# Reading a nanobody interface, one side chain at a time

A phenylalanine, placed where a loop runs into a helix, is the landmark of this site, and side chains from each of the nanobody's binding loops gather around its ring. It belongs to the target, a polymerase beta nucleotidyltransferase domain-containing protein from Bacillota. Nothing here comes from an assay: the structures and all effects on binding are model predictions.

Target sequence: MIPFIEEIEDIKNQLIKLYNPSKIILFGSCAKGIAKKDSDIDLCVIGDYDNKKNRLMDMLINIESYRDIDFILYRETEWIKYIQDTATFASLINREGVVLYG

Starting binder, a 126-residue nanobody: QVQLVESGGALVQPGGSLRLSCAASGFTSRIRLMRWYRQAPGKEREWVAAIMRKGGSATYEDSVKGRFTISRDDARNTVYLQMNSLKPEDTAVYYCAALDSESLQSEDGDYGYDHWGQGTQVTVSS

In silico complex, binder last:
Amino acid sequence: MIPFIEEIEDIKNQLIKLYNPSKIILFGSCAKGIAKKDSDIDLCVIGDYDNKKNRLMDMLINIESYRDIDFILYRETEWIKYIQDTATFASLINREGVVLYG
Amino acid sequence: QVQLVESGGALVQPGGSLRLSCAASGFTSRIRLMRWYRQAPGKEREWVAAIMRKGGSATYEDSVKGRFTISRDDARNTVYLQMNSLKPEDTAVYYCAALDSESLQSEDGDYGYDHWGQGTQVTVSS
């Protein structure tokens, strides 16, 4: 069971509206069902952007939530490459995360 | 800054076991992934095992799968590599590495700069 599901769905909808990502994956403690009351929401967002750091800062400013959100961004081309390599962070997210969109 | 210190390397007989430790200090809250690499004399450094900072999800290079286990002790900011059924081909300097949030934000992504330890020698000989 995914904790905080209403808040997570709201964040997902904001991300879709503002950034049109190709995929959103929940990972970390929420995805494993072991989140505590004060846990962050860990979200992997796959999409197109020119500058990763600028996109992350824009998302932190514009996405509204009650909980802290930890965003990890990948371009589609990066994602496809990384998930084929078991040494990558992306491959672990792909294996154990919960796809919310895309 | 993150500082990584490996320990536990030793001379062991084939079939033996050894546990390596990697103690992290400094700004460890930004670490996303901890990895073990190894480098045998005259060879390129190769990936061995990786573990997420939170949740304990782990992955292994094929040649060590089933023999090596990576784990974490969050209270000590320490990552372990339990090595069982050791073979002479496991002889190498073992390095701990950490991929942090800033490296993930770089254009190199998951292949961004790792923070590295100094290494610890493991020798498996009859």

Numbering runs sequentially along each chain and follows no antibody scheme, which makes the landmark target F89. Each variant is made from, and compared with, the best design so far.

## 1. T59L

If the binder is changed by T59L, it is predicted to bind less strongly. In CDR2, T59 hydrogen-bonds to the backbone of target T86 and rests against target L92. Leucine keeps the L92 contact and reaches target R95, but it has no hydroxyl to make the bond. The added nonpolar contact apparently does not repay that loss, and threonine stays.

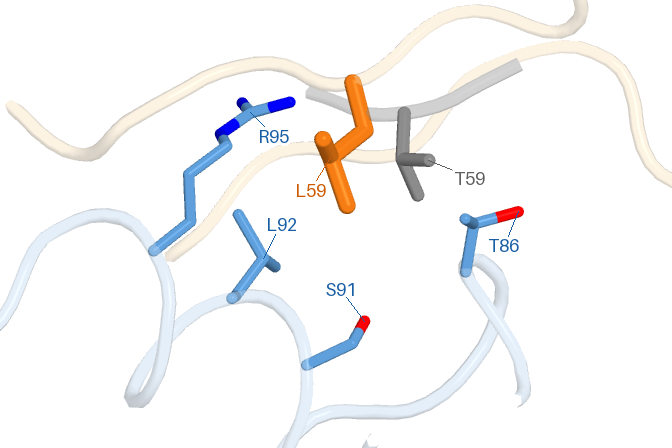
T59L beside target T86, L92 and R95, with the old side chain in gray, the new one in orange and target residues in blue. Throughout, dashed lines are the polar contacts of just the one model drawn; the text follows the consensus of the predictions, so the two can differ.

## 2. D110L

D110L on the binder sends predicted binding far below the best design so far. In CDR3, D110 nestles among target Y74, Y82, T88 and F89. It hydrogen-bonds to Y74 and to the backbone of target F89 and A90, while its own backbone bonds to Y82.

F89 and A90 begin a helix, where free backbone NH groups typically welcome a carboxylate. Leucine has a similar branched shape but cannot accept hydrogen bonds, a likely reason for the drop. The model finds no reliable placement for this variant.

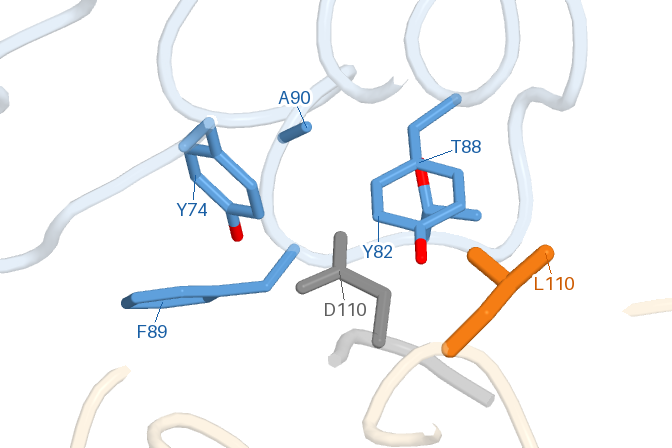
D110L among target Y74, Y82, T88, F89 and A90.

## 3. S106T/G109E

All told, the S106T/G109E variant is expected to bind more weakly. Both original CDR3 residues only graze target K52, and G109 also brushes target Y82. The changes add a branch at one position and a charged side chain at the other. The resulting complex is too uncertain to read contacts from, and neither change can be blamed alone.

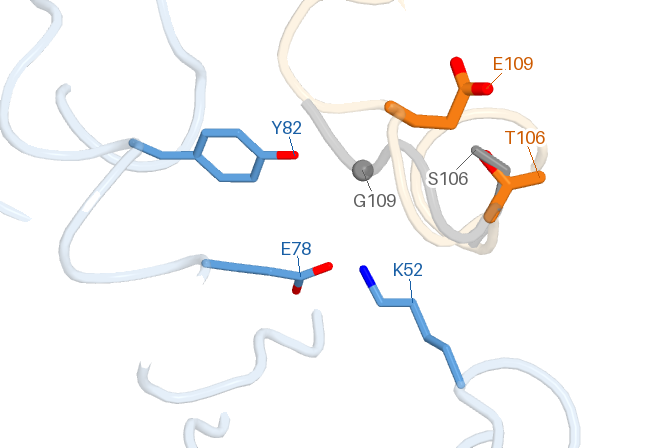
S106T/G109E near target K52, E78 and Y82.

## 4. G55W/G109H

The binder is altered by G55W/G109H, and its modelled grip loosens greatly. G55, in CDR2, bonds through its backbone to target K32, while G109 lies lightly against target K52 and Y82. Glycine fits tight spaces and turns that other residues cannot, so either new ring might crowd or distort its loop. With no dependable structure and both changes made together, this remains an inference.

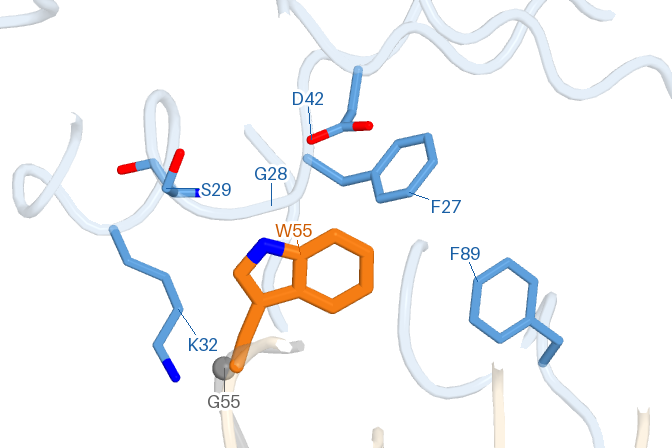
G55W near target F27, K32, D42 and F89.

## 5. D108M

According to the structural model, D108M decreases binding. The backbone bond from this CDR3 position to target Y82 survives, and the differences appear elsewhere. Binder E107 comes close to the like-charged target E78, binder T59 loses its bond to target T86, and binder Y111 stops leaning on target D85. The aspartate may help set the shape of the loop, so that replacing it disturbs other contacts.

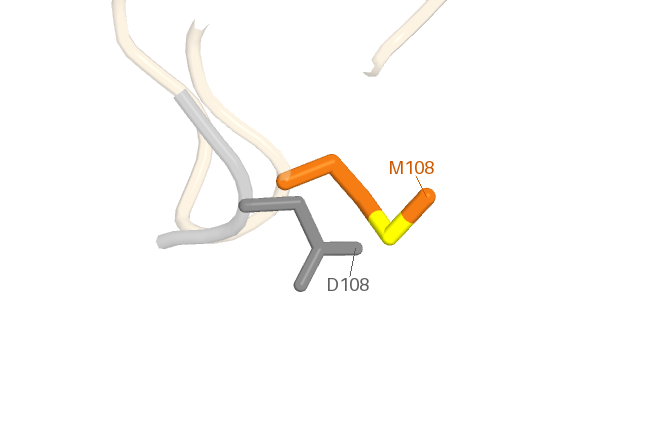
D108M, with no target residue close enough to be drawn.

## 6. D110Q

If the binder carries D110Q, it is predicted to hold the target less strongly. Glutamine still bonds to target Y74 and the F89 backbone, but the bond to target A90 goes, as does the packing against F89. The backbones of binder residues 108 and 110 also let go of target Y82, and binder T59 trades target T86 for R95.

A longer, neutral amide seems to do only part of the aspartate's job. That would explain why the penalty is plain, yet smaller than for leucine.

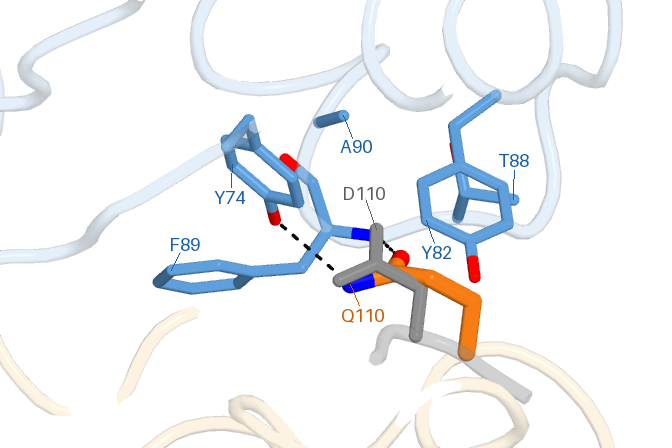
D110Q among target Y74, Y82, T88, F89 and A90.

## 7. G109A

With G109A, computed binding is down against the best design so far. The new methyl group settles on target Y82, but binder D110 loses its backbone bond to that tyrosine. Binder E107 gains a bond to the backbone of target K52 while approaching the negative target E78, and binder T59 gains one to target R95. Even a methyl appears to shift the loop at a cost that these new contacts do not cover.

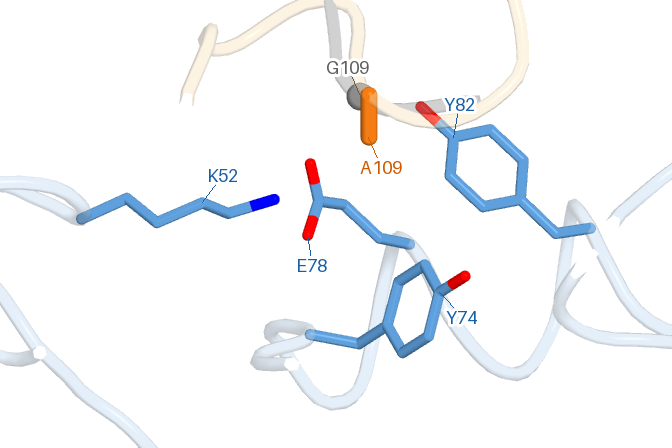
G109A near target K52, Y74, E78 and Y82.

## 8. S57R

Overall, the S57R variant is modelled as a weaker binder. In CDR2, the small S57 hydrogen-bonds to target K32 and E96. Arginine lies against E96 and bonds to it through the backbone, but gives up K32 and brings a positive charge close to target R95. Its neighbour A58 also loses its backbone bond to R95.

Binder R32 gains a salt bridge to target D42, and CDR3 gains bonds to target K52, but the local repulsion and lost bonds probably outweigh these. The starting design remains the best so far.

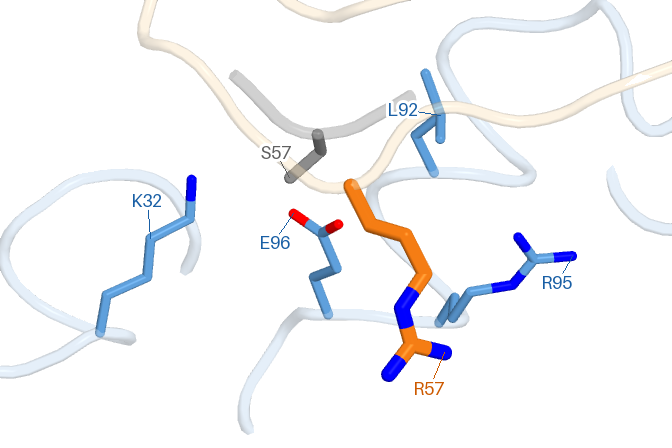
S57R beside target K32, L92, R95 and E96.

## 9. Q105N

Altering the binder by Q105N tightens its predicted grip. In CDR3, Q105 only skims target K52, K53 and L56. Asparagine, shorter by one methylene, sits against L56 and hydrogen-bonds to the backbone of target F71 and L73, both in a strand.

An amide can both donate and accept hydrogen bonds, which suits a strand's free backbone groups. Glutamine has the same amide, so the gain is probably a matter of reach. Binder Y111 loses its packing on target D85, but Q105N is carried forward.

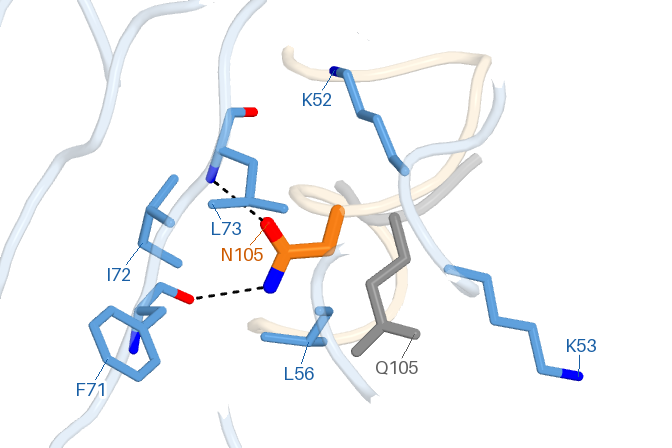
Q105N near target K52, K53, L56, F71 and L73.

## 10. R35L/T59R

In the structural model, R35L/T59R decreases binding. In CDR1, R35 bonds to the backbone of target A87, which leucine hardly reaches. T59 touches just target L92 at this stage, and arginine extends that contact to target T86 and R95, placing positive charges together. Binder R32 also picks up target F27 and D42. Either the lost bond or the repulsion could account for the decline, and neither change is kept.

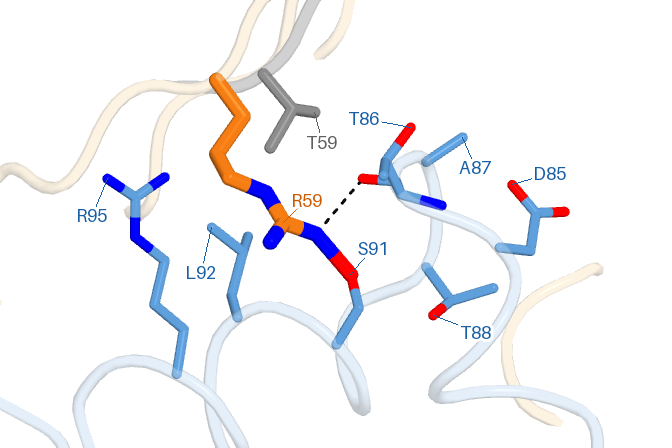
T59R beside target T86, A87, L92 and R95.

## 11. Y113F

If the binder is changed by Y113F, it is expected to bind about as strongly as before. Neither ring makes a lasting contact with the target from this CDR3 position, so removing the hydroxyl presumably takes little from the interface. Tyrosine stays.

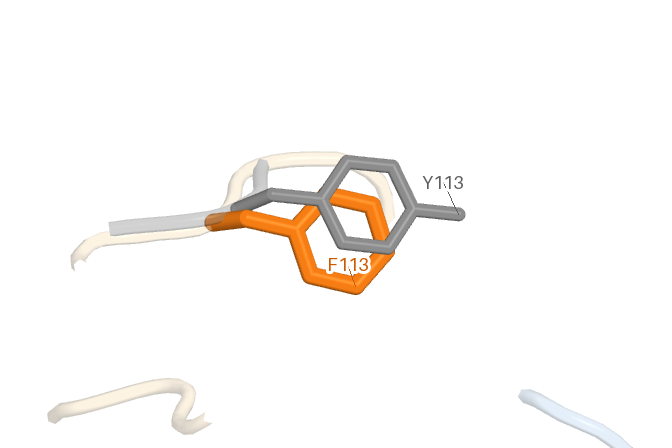
Y113F, with no target residue near enough to be shown.

## 12. A58T

A58T on the binder raises predicted binding above the best design so far. Alanine and threonine make the same backbone bond from CDR2 to target R95, so the contacts do not explain the gain. Threonine favors extended backbone shapes and might steady this segment, though that is conjecture. A58T is carried forward with Q105N.

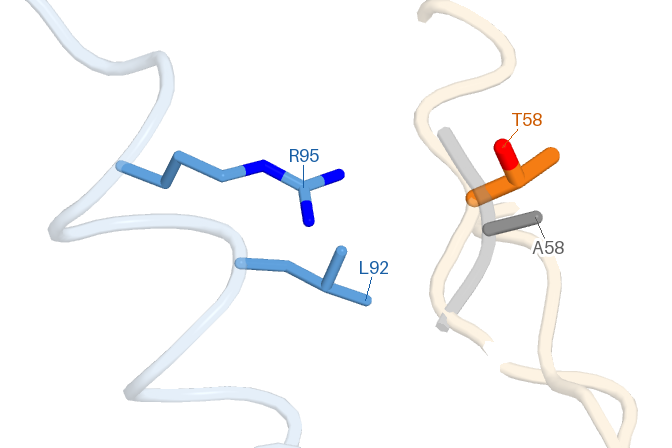
A58T beside target L92 and R95.

## 13. N105W

All told, the N105W variant is predicted to bind far more weakly. Here N105 lies against target L56 and I72 while bonding to the backbone of target F71 and L73. Tryptophan retains only L56, although binder L104 gains a backbone bond to target K52. A large ring seems a poor substitute for a small amide matched to the strand.

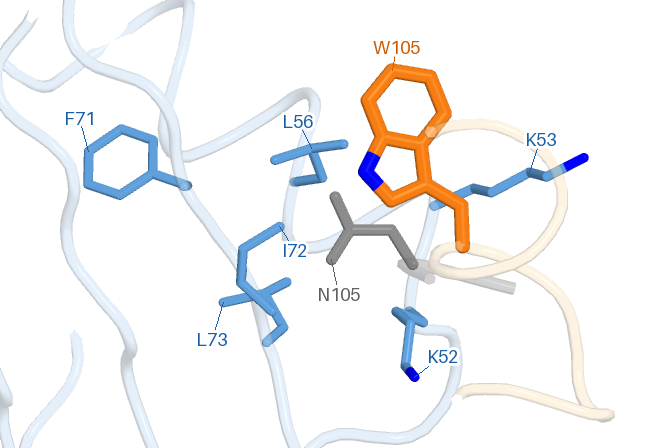
N105W near target K52, L56, F71, I72 and L73.

## 14. G109P

The binder is altered by G109P, and its computed hold becomes much looser. Where glycine just brushes target Y82, proline presses against target Y74, E78 and Y82 and makes its own backbone bond to Y82. Meanwhile, binder D108 and D110 both lose their backbone bonds to that residue.

As with alanine, more contact at position 109 comes at a neighbour's expense. The loop probably needs glycine's small size or backbone freedom to seat D110.

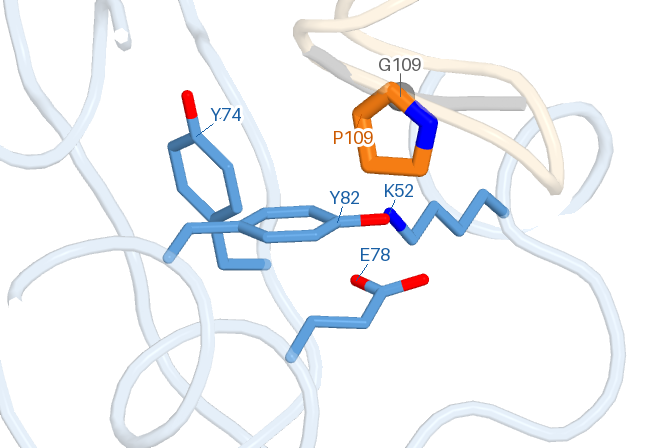
G109P near target K52, Y74, E78 and Y82.

## 15. R35K/E107D

According to the model, R35K/E107D increases binding. Lysine gives up the arginine's bond to target A87 and finds no regular partner. In CDR3, aspartate keeps the salt bridge that glutamate makes with target R75.

No new contact accounts for the improvement. A shorter acid may have less flexibility to lose on forming its salt bridge, but neither change is tested alone, so the credit belongs to the pair. Both are carried forward.

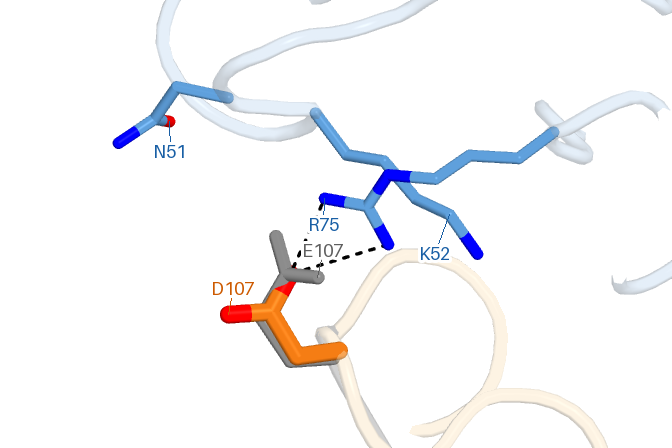
E107D near target N51, K52 and R75.

## 16. L33Q

If the binder takes L33Q, it is predicted to bind less strongly. Both side chains lie against target F89 from CDR1, so the contact itself persists. The likely difference is chemical: leucine offers the ring a hydrocarbon surface, whereas glutamine brings an amide that must shed water without gaining a hydrogen bond to the target. Leucine stays.

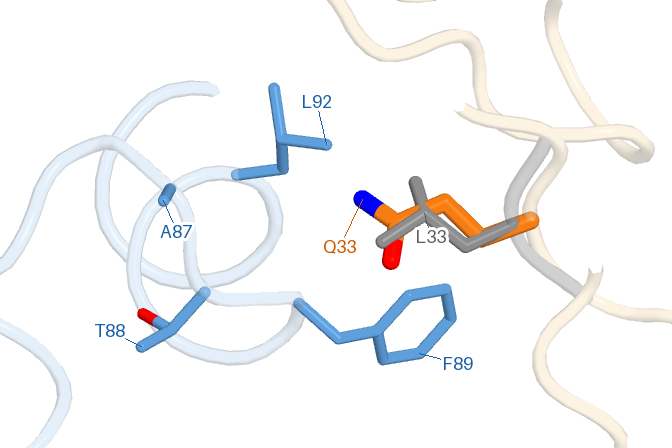
L33Q beside target A87, T88, F89 and L92.

## 17. N105A/D107E

With N105A/D107E, modelled binding falls far below the best design so far. Alanine touches target K53 but loses L56 and the bonds to the F71 and L73 backbone. Glutamate keeps the bridge to target R75 and bonds to the backbone of target K52, yet also nears the like-charged target E78. Binder L104 leaves target I72 and gains a backbone bond to K52.

Losing the strand bonds echoes N105W and is a plausible cause, but the longer acid may share the blame.

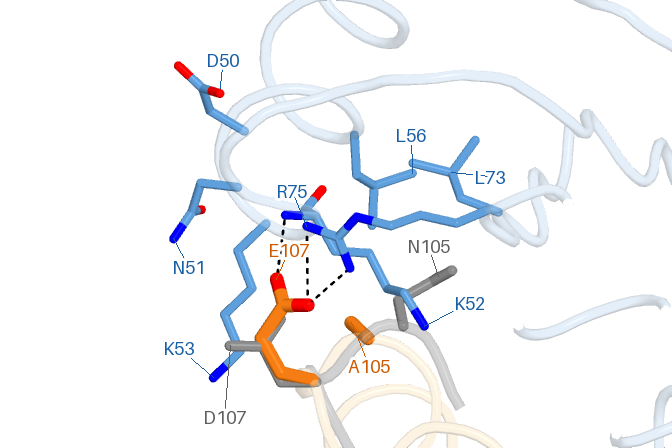
N105A/D107E near target K52, K53, L56, L73 and R75.

## 18. D110G

On balance, the D110G variant is expected to bind far more weakly. Glycine makes only glancing contact with target Y74 and Y82, and the aspartate's hydrogen bonds and close packing are gone. Taken with leucine and glutamine, this suggests that the pocket calls for a short side chain that accepts hydrogen bonds well. Aspartate stays.

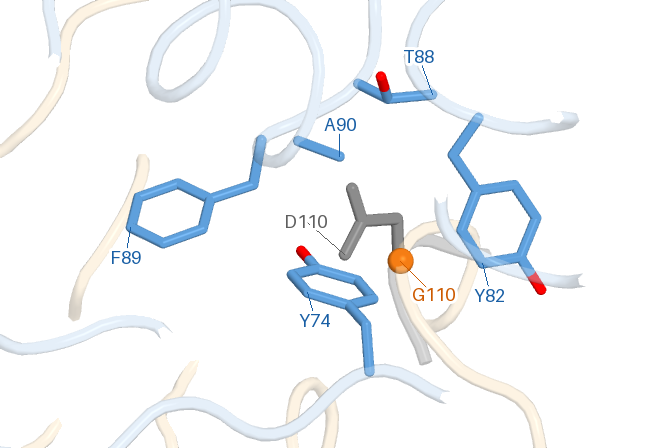
D110G among target Y74, Y82, T88, F89 and A90.

## The best design and what the target wants

The best design overall carries R35K/A58T/Q105N/E107D. It is predicted to bind far better than the start, and its interface is modelled with confidence.

Final sequence: QVQLVESGGALVQPGGSLRLSCAASGFTSRIRLMKWYRQAPGKEREWVAAIMRKGGSTTYEDSVKGRFTISRDDARNTVYLQMNSLKPEDTAVYYCAALDSESLNSDDGDYGYDHWGQGTQVTVSS

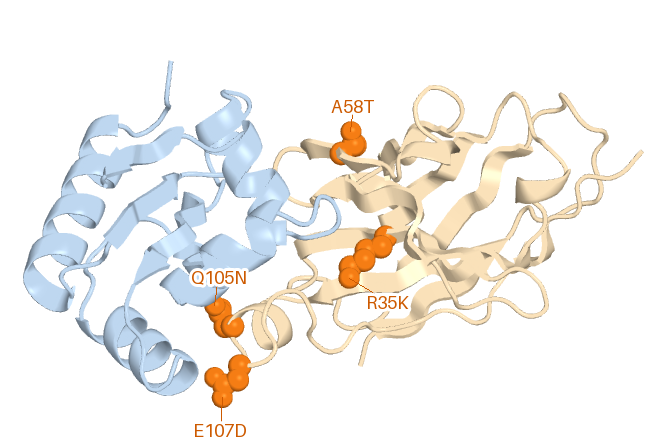
The whole final complex, with the target in pale blue, the binder in pale orange and the side chains that differ from the start as orange spheres.

The predictions favor short, precisely placed polar side chains in CDR3. Binder D110 suits the pocket formed by target Y74, Y82 and the helix beginning at F89, and binder N105 suits the strand backbone at target F71 and L73. Between them, glycine is preferred at 109 and aspartate over methionine at 108. An acid at 107 pairs with target R75, with aspartate favored in the company of binder K35.

Around target F89, the modelled binder presents nonpolar L33, M52 and L104, and position 33 prefers leucine to a polar amide. Binder R32 bridges to target D70, and binder K54 to target D40, D42 and D70, though no variant tests either. Along target L92, R95 and E96, the predictions favor the small hydroxyl-bearing S57, T58 and T59 of CDR2.

They disfavor replacing D110, stripping the amide from 105, adding a side chain at 109, and bringing positive charge toward target R95 or negative charge toward target E78. Extra contact from a larger side chain is generally a poor predicted trade here when it costs a hydrogen bond involving the backbone.